Biochemist: What surface does the binder cover? The target is an ATP-binding protein from Actinomycetes, possibly a single domain of it, and the design is a 77-residue minibinder.

Target: MRASAAYDGSESIGEARAVASDFLARVHAESGAAVGPDLGLVLPLVVSELVTNVRKYAPGPYMLELELVHDGLEVSVWDSDPALPAVREHDPTRIGGHGLEIVTAVATSLRMRRESVGKRLTATLPLR

Starting design: MSREEFLRQAEATAKLLRLSLGRSAEAGELDELDREIESLVERFERARSDDEREEVGRELERLGRRWTRRRRRRRAR

Predicted complex (target, then binder):
């Protein structure tokens, strides 16, 4: 089960949170998967923090993706930064220094990948 | 690269580039982008080895960089 939405950067963050709320409702209704009571609170928080980060540090279009996976719920944000930074050493903790401490505190993992356009930040959240 | 991951990256690339070009797109430019993406997807689907799939994945990365450079030249005006 997967949902995605792309934004030009002018939309409110509330639009991204609405996509997350609708996704959780679909997971409950369609897959029969049990969702813990905390995920309804944690998922919008994580979405807000990831989107805020991308809007602040990589302004421009971005894409939100939510995916139900075997070991949780993956929340990804792709940015469209036309400048590809020089990669020295990949260090996931360096990507969390600007408001992502909350995400690292609640997610089981947070990782970053360079993509064909921009980069992708992915947080994995436990379902229970 | 798995099929699912490749298709996900191709979709994201197409969506992000379209939004980046937006109102500035020249005639036929979005169609050109679509054709390039569709060609790579078709080649990935027909690939018979992991090496071929990896090569198509690298071509998707190059496509993204080419189109990003095209957009940057447009913004400089």
């Amino acid at each position: 089960m997967r949902a995605s939405a792309a934004y030009d950067g002018s939309e409110s963050i509330g639009e991204a949170r609405a996509v997350a709320s609708d996704f959780l409702a679909r997971v409950h209704a369609e897959s029969g998967a049990a969702v813990g009571p905390d995920l309804g609170l944690v998922l919008p928080l994580v979405v807000s923090e990831l989107v805020t980060n991308v809007r602040k540090y990589a302004p421009g279009p971005y894409m939100l993706e939510l995916e139900l996976v075997h070991d949780g719920l993956e929340v990804s944000v792709w940015d469209s930064d036309p400048a590809l930074p020089a990669v020295r050493e990949h260090d996931p903790t360096r990507i969390g220094g600007h408001g992502l401490e909350i995400v690292t505190a609640v997610a089981t993992s947070l990782r970053m990948r360079r993509e064909s356009v921009g980069k992708r930040l992915t947080a994995t959240l436990p379902l229970r | 690269m798995s099929r699912e991951e490749f298709l996900r990256q191709a979709e994201a690339t197409a969506k992000l580039l379209r939004l980046s070009l937006g109102r500035s797109a020249e005639a036929g430019e979005l169609d050109e982008l679509d054709r390039e993406i569709e060609s790579l997807v078709e080649r990935f689907e027909r690939a018979r080895s992991d090496d071929e799939r990896e090569e198509v994945g690298r071509e998707l990365e190059r496509l993204g960089r080419r189109w990003t450079r095209r957009r940057r030249r447009r913004r400089a005006r």

Structural biologist: It covers a face of beta strands and the adjoining loops. The binder's first helix lies across the target's Met63 and Trp78, which have charged residues nearby, while its third helix meets the loops at target Pro82 and Ser116. These structures and binding outcomes all come from prediction rather than measurement. Each binder mutant is compared with the reference, the best design so far.

Biochemist: Does Arg8 to Met retain, exceed or fall short of the starting design's binding?

Structural biologist: It is predicted to fall short. Arg8 rests against target Glu65 and Trp78 and forms salt bridges with Glu65 and Glu67. The mutant has no reliable pose, perhaps because methionine offers those carboxylates neither a charge nor a hydrogen bond.

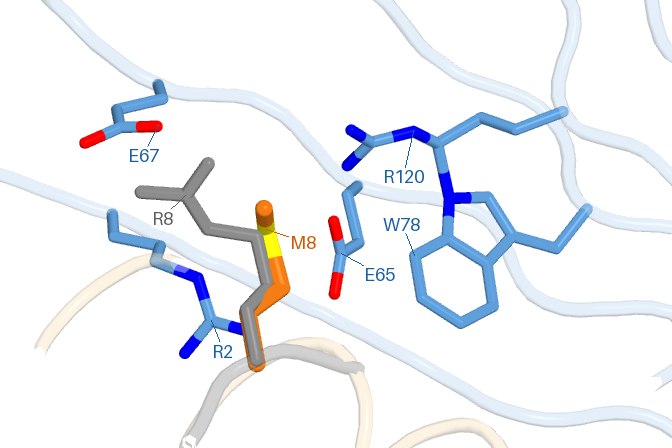
Arg8 to Met, with the old side chain gray, the new one orange, and target residues including Glu65, Glu67 and Trp78 blue. Throughout, dashed lines are the polar contacts of just the one model drawn; the text follows the consensus of the predictions, so the two can differ.

Biochemist: Could Leu19 to Trp cost the binder some grip?

Structural biologist: Yes, the modelled grip loosens. Leu19 nestles against target Ala6, Tyr7, Asp8 and Pro61. With tryptophan the binder's placement becomes uncertain, suggesting that the double ring is too large for this spot.

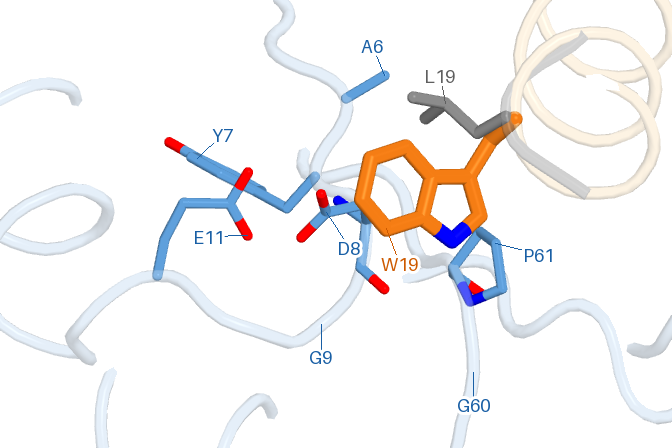
Leu19 to Trp, laid onto the earlier design's pose, near target Ala6, Tyr7, Asp8 and Pro61.

Biochemist: Compared with the reference, does Arg8 to Tyr improve binding?

Structural biologist: No, predicted binding is on a par, so arginine stays. Tyrosine gives up both salt bridges, but contacts target Arg2 and hydrogen-bonds to Glu65. It also removes a positive charge near target Arg2 and Arg120, so the gains and losses may cancel.

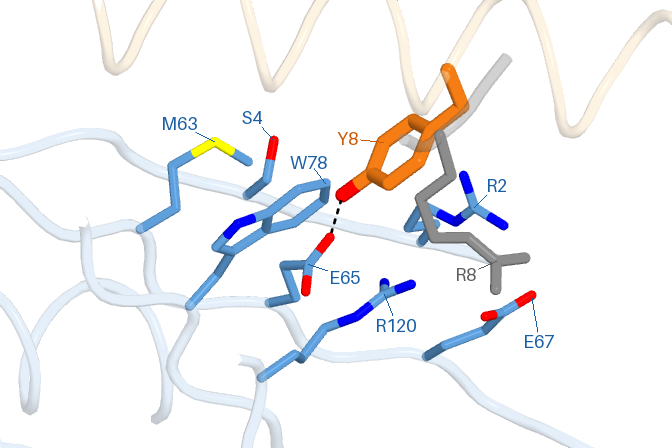
Arg8 to Tyr, with target Arg2, Glu65, Glu67 and Arg120.

Biochemist: Is Leu17 to Phe expected to keep, gain or lose binding?

Structural biologist: It is expected to lose binding. Leu17 leans on Val117 in a target loop. The mutant cannot be placed with confidence; the rigid ring may fit there less well than leucine.

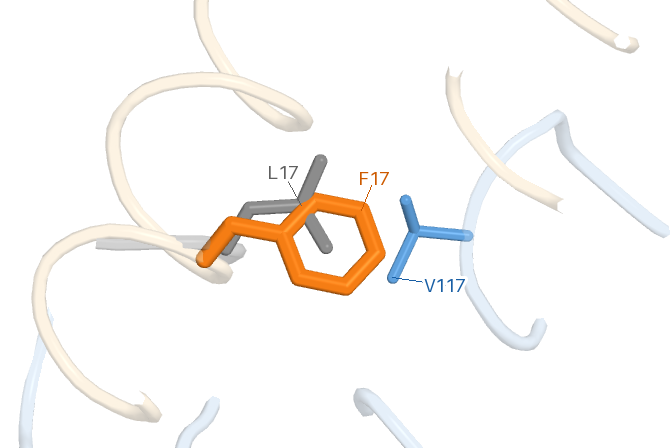
Leu17 to Phe, beside target Val117.

Biochemist: Gain, loss or no change from Ala12 to Phe?

Structural biologist: A predicted loss. Alanine's methyl group sits against target Met63 and Trp78, in the middle of the interface. No dependable pose emerges with phenylalanine, which probably holds the helix off the strands.

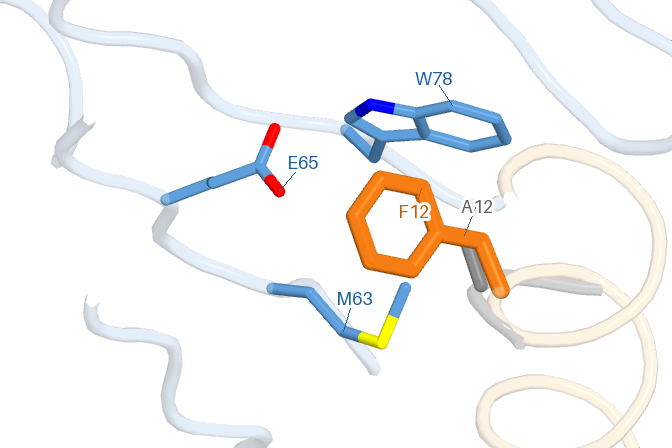
Ala12 to Phe, with target Met63, Glu65 and Trp78.

Biochemist: Does Leu16 to Lys match, exceed or fall short of the reference?

Structural biologist: Its computed binding falls far short. Leu16 lies against target Pro61, Tyr62 and Val117. The mutant's position is unresolved, plausibly because burying a charge among these largely nonpolar groups is costly.

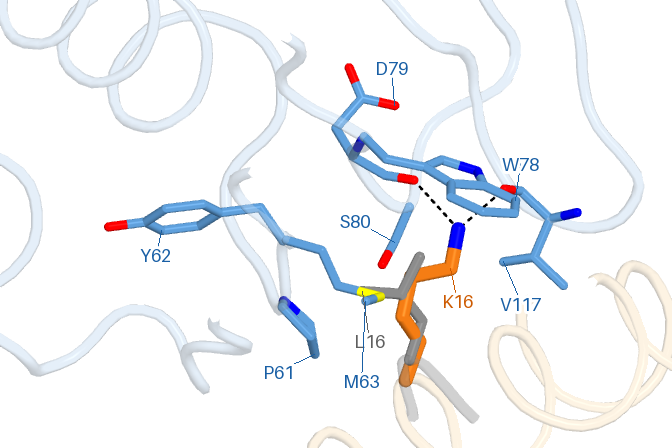
Leu16 to Lys, with target Pro61, Tyr62 and Val117.

Biochemist: Could Gln9 to Ser weaken the binder's hold?

Structural biologist: No, the predicted hold tightens greatly, and this mutant becomes the reference. Gln9 hydrogen-bonds to target Glu115, whereas serine only grazes Trp78, Arg113, Glu115 and Ser116. The binder's Glu5 also no longer sits close to target Glu115. Less repulsion may help, but the contacts do not fully explain so large a gain.

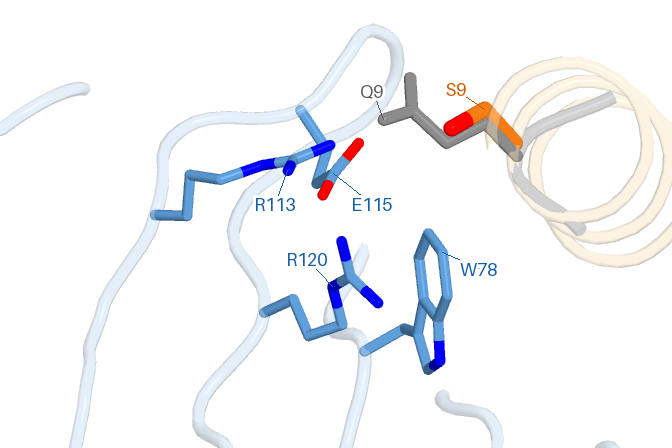
Gln9 to Ser, with target Trp78, Arg113 and Glu115.

Biochemist: Does Gly64 to Ala improve on that reference?

Structural biologist: No, predicted binding declines sharply. Gly64, on the third helix, just brushes target Ser116 and Val117. In the mutant, binder Ala64 and Leu60 both press on Ser116, and binder Thr13 loses its hydrogen bond to it. Even one methyl group seems to disturb the fit against this loop.

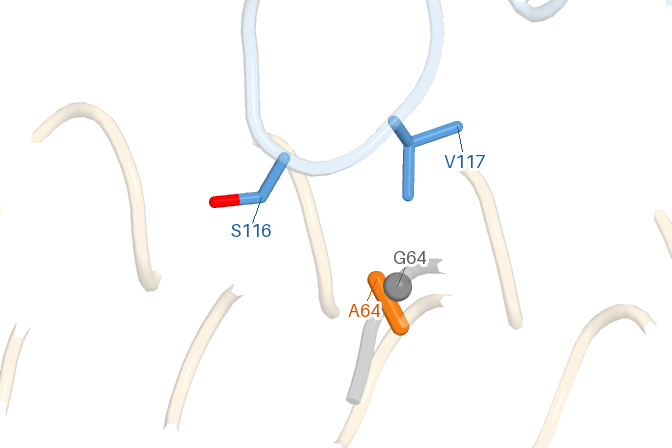
Gly64 to Ala, beside target Ser116 and Val117.

Biochemist: Should Glu4 to Lys keep, gain or lose binding?

Structural biologist: It is expected to gain, and Lys4 joins Ser9 in the reference. Near the start of the first helix, Glu4 sits close to another negative charge, target Glu67. Lysine forms a salt bridge with it, presumably turning repulsion into attraction. Binder Leu16 also picks up contact with target Trp78.

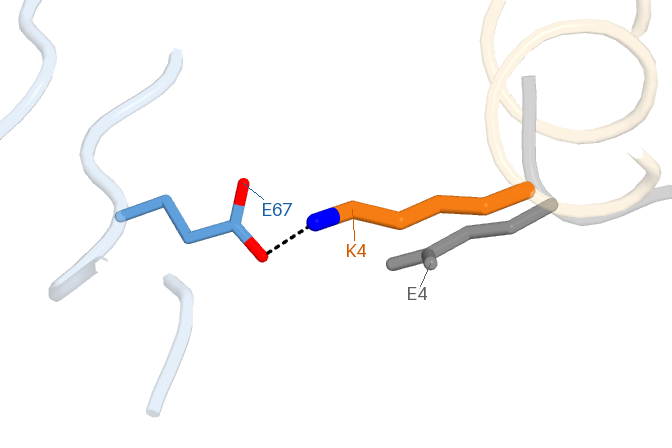
Glu4 to Lys, beside target Glu67.

Biochemist: Gain, loss or no change from Leu17 to Phe in this new background?

Structural biologist: A large predicted loss. Phenylalanine contacts target Val117 as leucine does, but binder Arg8 loses its packing against target Trp78. The ring may shift the helix, with effects well away from the mutation.

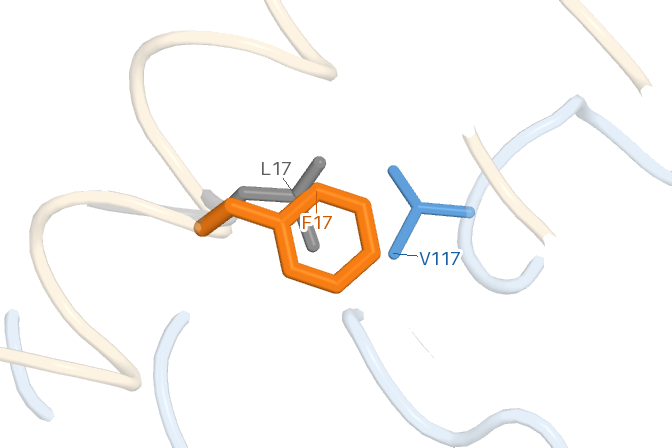
Leu17 to Phe, next to target Val117.

Biochemist: Does Leu19 to Ala retain, exceed or fall short of the reference's binding?

Structural biologist: It falls far short in the prediction, with no trustworthy pose. Alanine is probably too short to cover leucine's patch on target Ala6, Tyr7, Asp8 and Pro61. Together with the tryptophan result, that suggests a need for intermediate size.

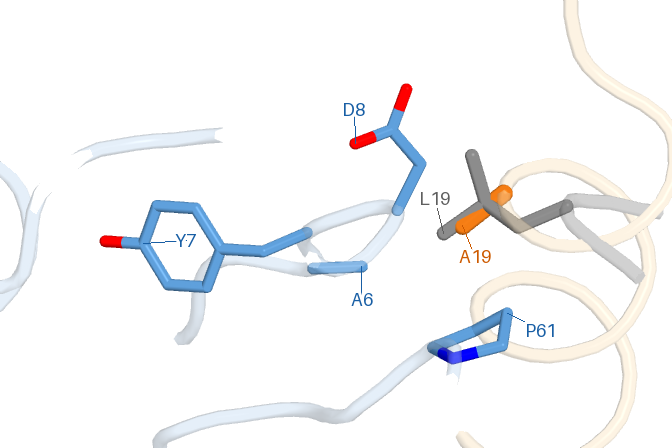
Leu19 to Ala, with target Ala6, Tyr7, Asp8 and Pro61.

Biochemist: Could Gly64 to Met cost some grip?

Structural biologist: Yes, the computed grip loosens greatly, and the binder has no clear placement. Glycine's lack of a side chain apparently lets the third helix approach target Ser116 and Val117, where neither alanine nor methionine is well accommodated.

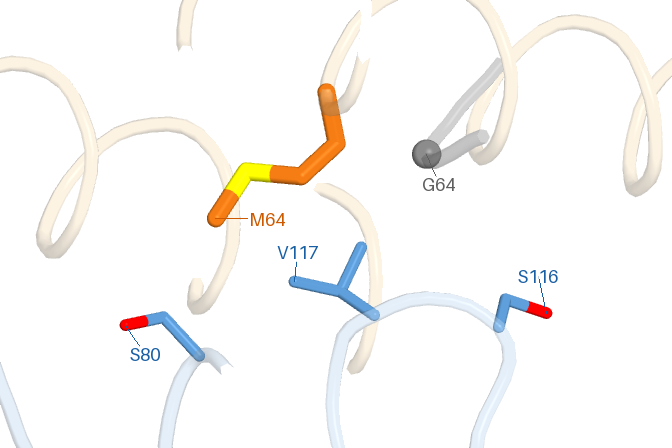
Gly64 to Met, with target Ser80, Ser116 and Val117.

Biochemist: Against the reference, does Ser9 to Arg improve binding?

Structural biologist: Yes, predicted binding improves, and Arg9 is carried forward with Lys4. In the outgoing reference, Ser9 hydrogen-bonds to target Glu115. Arginine makes a salt bridge there and lies against target Trp78. These gains seem to outweigh its closeness to target Arg113 and Arg120, and the return of binder Glu5 to the vicinity of Glu115.

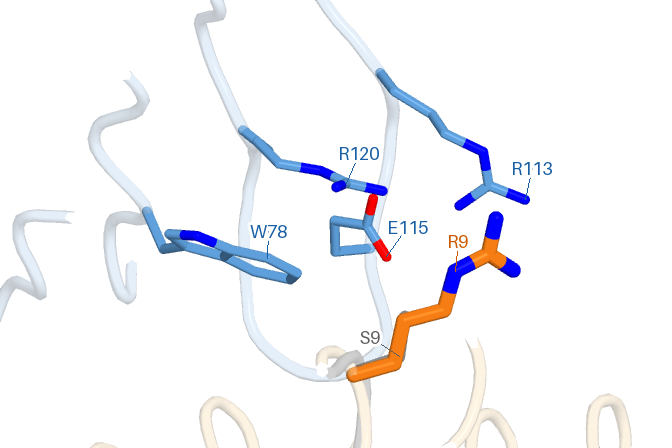
Ser9 to Arg, with target Trp78, Arg113, Glu115 and Arg120.

Biochemist: Is Leu16 to Val likely to keep, gain or lose binding?

Structural biologist: It is expected to lose binding. Leucine now contacts target Pro61, Tyr62 and Trp78. Valine keeps Tyr62 but trades the others for Ser80 and Val117. Its shorter reach may be responsible, and its branching near the backbone is also less suited to a helix.

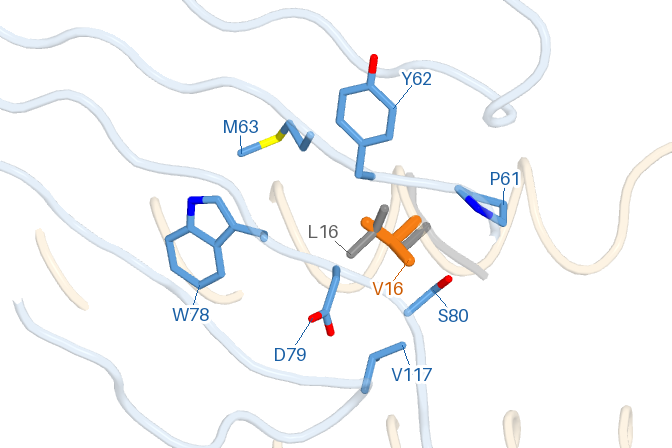
Leu16 to Val, with target Pro61, Tyr62, Trp78, Ser80 and Val117.

Biochemist: Gain, loss or no change from Ala12 to Leu?

Structural biologist: A large computed loss, without a credible pose. Leucine is chemically suited to alanine's partners, target Met63 and Trp78, so the likely problem is space, as with phenylalanine.

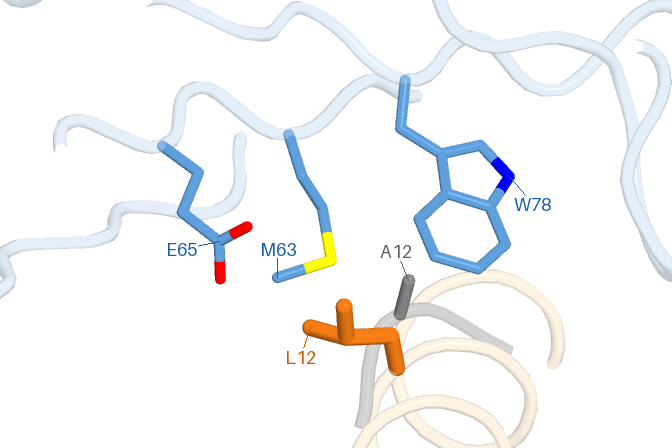
Ala12 to Leu, with target Met63, Glu65 and Trp78.

Biochemist: Does Ser20 to Thr retain, exceed or fall short of the reference's binding?

Structural biologist: It is predicted to retain it, and serine stays. Both side chains only skim target Pro61 and Ser80, so the extra methyl group appears to have little to engage or disturb.

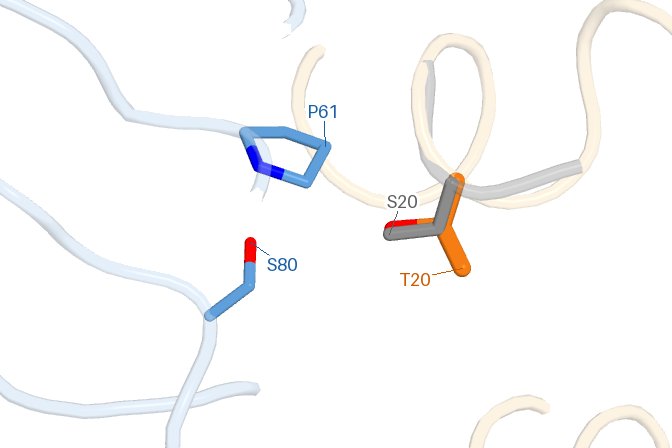
Ser20 to Thr, beside target Pro61 and Ser80.

Biochemist: Could Arg9 to Tyr loosen the grip?

Structural biologist: Yes, the modelled grip is much looser. Tyrosine keeps contact with target Trp78 and hydrogen-bonds to Glu115 and the backbone of Ser116. However, the salt bridge to Glu115 goes, as do those from binder Lys4 to target Glu67 and binder Glu5 to target Arg120. The new hydrogen bonds apparently cannot replace those charge pairs.

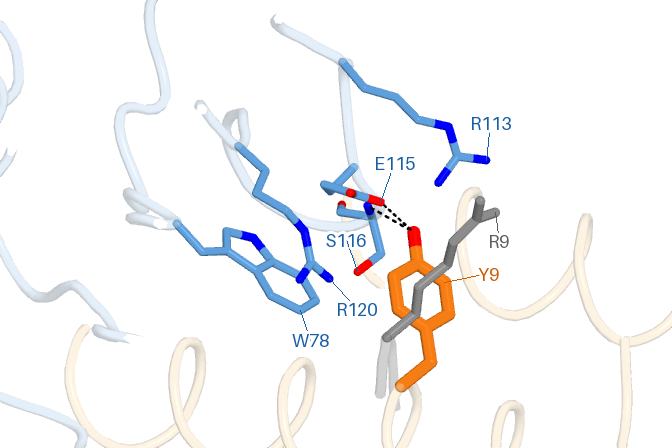
Arg9 to Tyr, with target Trp78, Glu115, Ser116 and Arg120.

Biochemist: Would Ala12 to Lys keep, gain or lose binding?

Structural biologist: It is expected to lose heavily, and its docking is uncertain. Lysine would bring both length and charge to where alanine meets target Met63 and Trp78, which again points to a tight space.

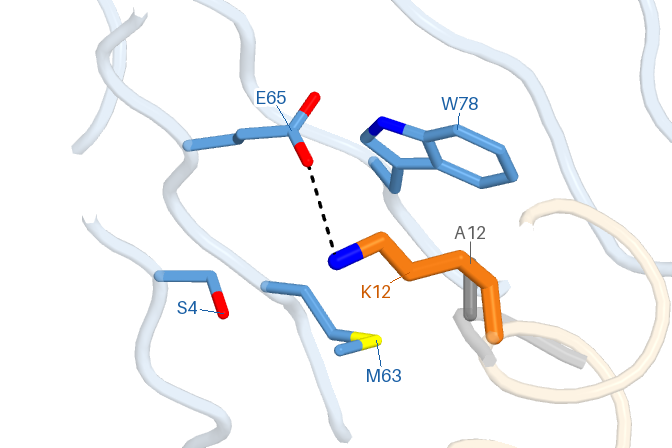
Ala12 to Lys, with target Ser4, Met63, Glu65 and Trp78.

Biochemist: Gain, loss or no change from Leu16 to Phe?

Structural biologist: A large predicted loss. Leucine fits against target Pro61, Tyr62 and Trp78, while the mutant has no convincing pose. Since valine also falls short, shape seems to matter here as well as hydrophobicity.

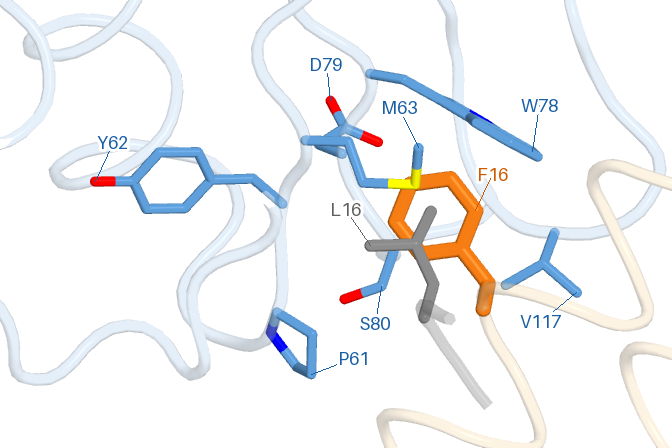
Leu16 to Phe, with target Pro61, Tyr62 and Trp78.

Biochemist: Which design comes out best overall?

Structural biologist: The one carrying Glu4 to Lys and Gln9 to Arg, the latter reached by way of serine. Its predicted binding is far better than the starting design's, and its interface is modelled with confidence.

Final design: MSRKEFLRRAEATAKLLRLSLGRSAEAGELDELDREIESLVERFERARSDDEREEVGRELERLGRRWTRRRRRRRAR

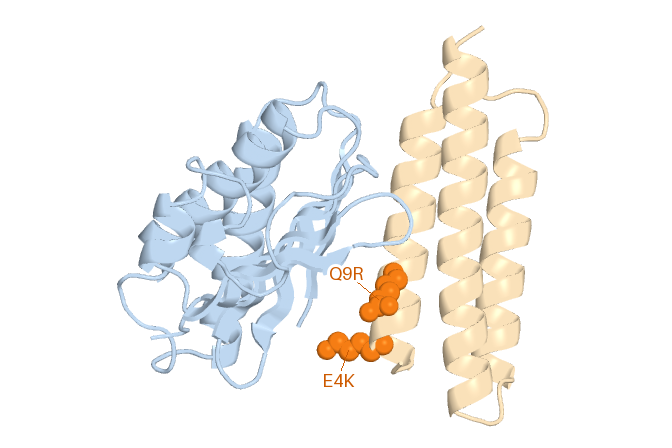
The whole final complex, with the target pale blue, the binder pale orange, and the side chains that differ from the start as orange spheres.

Biochemist: What does this target want from a binder?

Structural biologist: The predictions favor a first helix with a closely fitted nonpolar face. That means a small Ala12 over target Met63 and Trp78, and three leucines: Leu16 against target Pro61, Tyr62 and Trp78, Leu17 against Val117, and Leu19 on the patch around Tyr7. On the third helix, they favor Gly64 beside the target's Ser116 loop.

They also favor complementary charges toward the start of the first helix, pairing binder Lys4 with target Glu67, binder Arg9 with target Glu115, and binder Arg8 with target Glu65 and Glu67. Tyrosine does about as well at position 8 in the starting background. Binder Glu5 and Glu11 pair with target Arg120 and Arg2 respectively, though no mutant tests them.

The predictions argue against enlarging positions 12 or 64, putting aromatic rings in place of those three leucines, shortening Leu16 or Leu19, placing lysine at position 16, and exchanging Arg8 for methionine or Arg9 for tyrosine.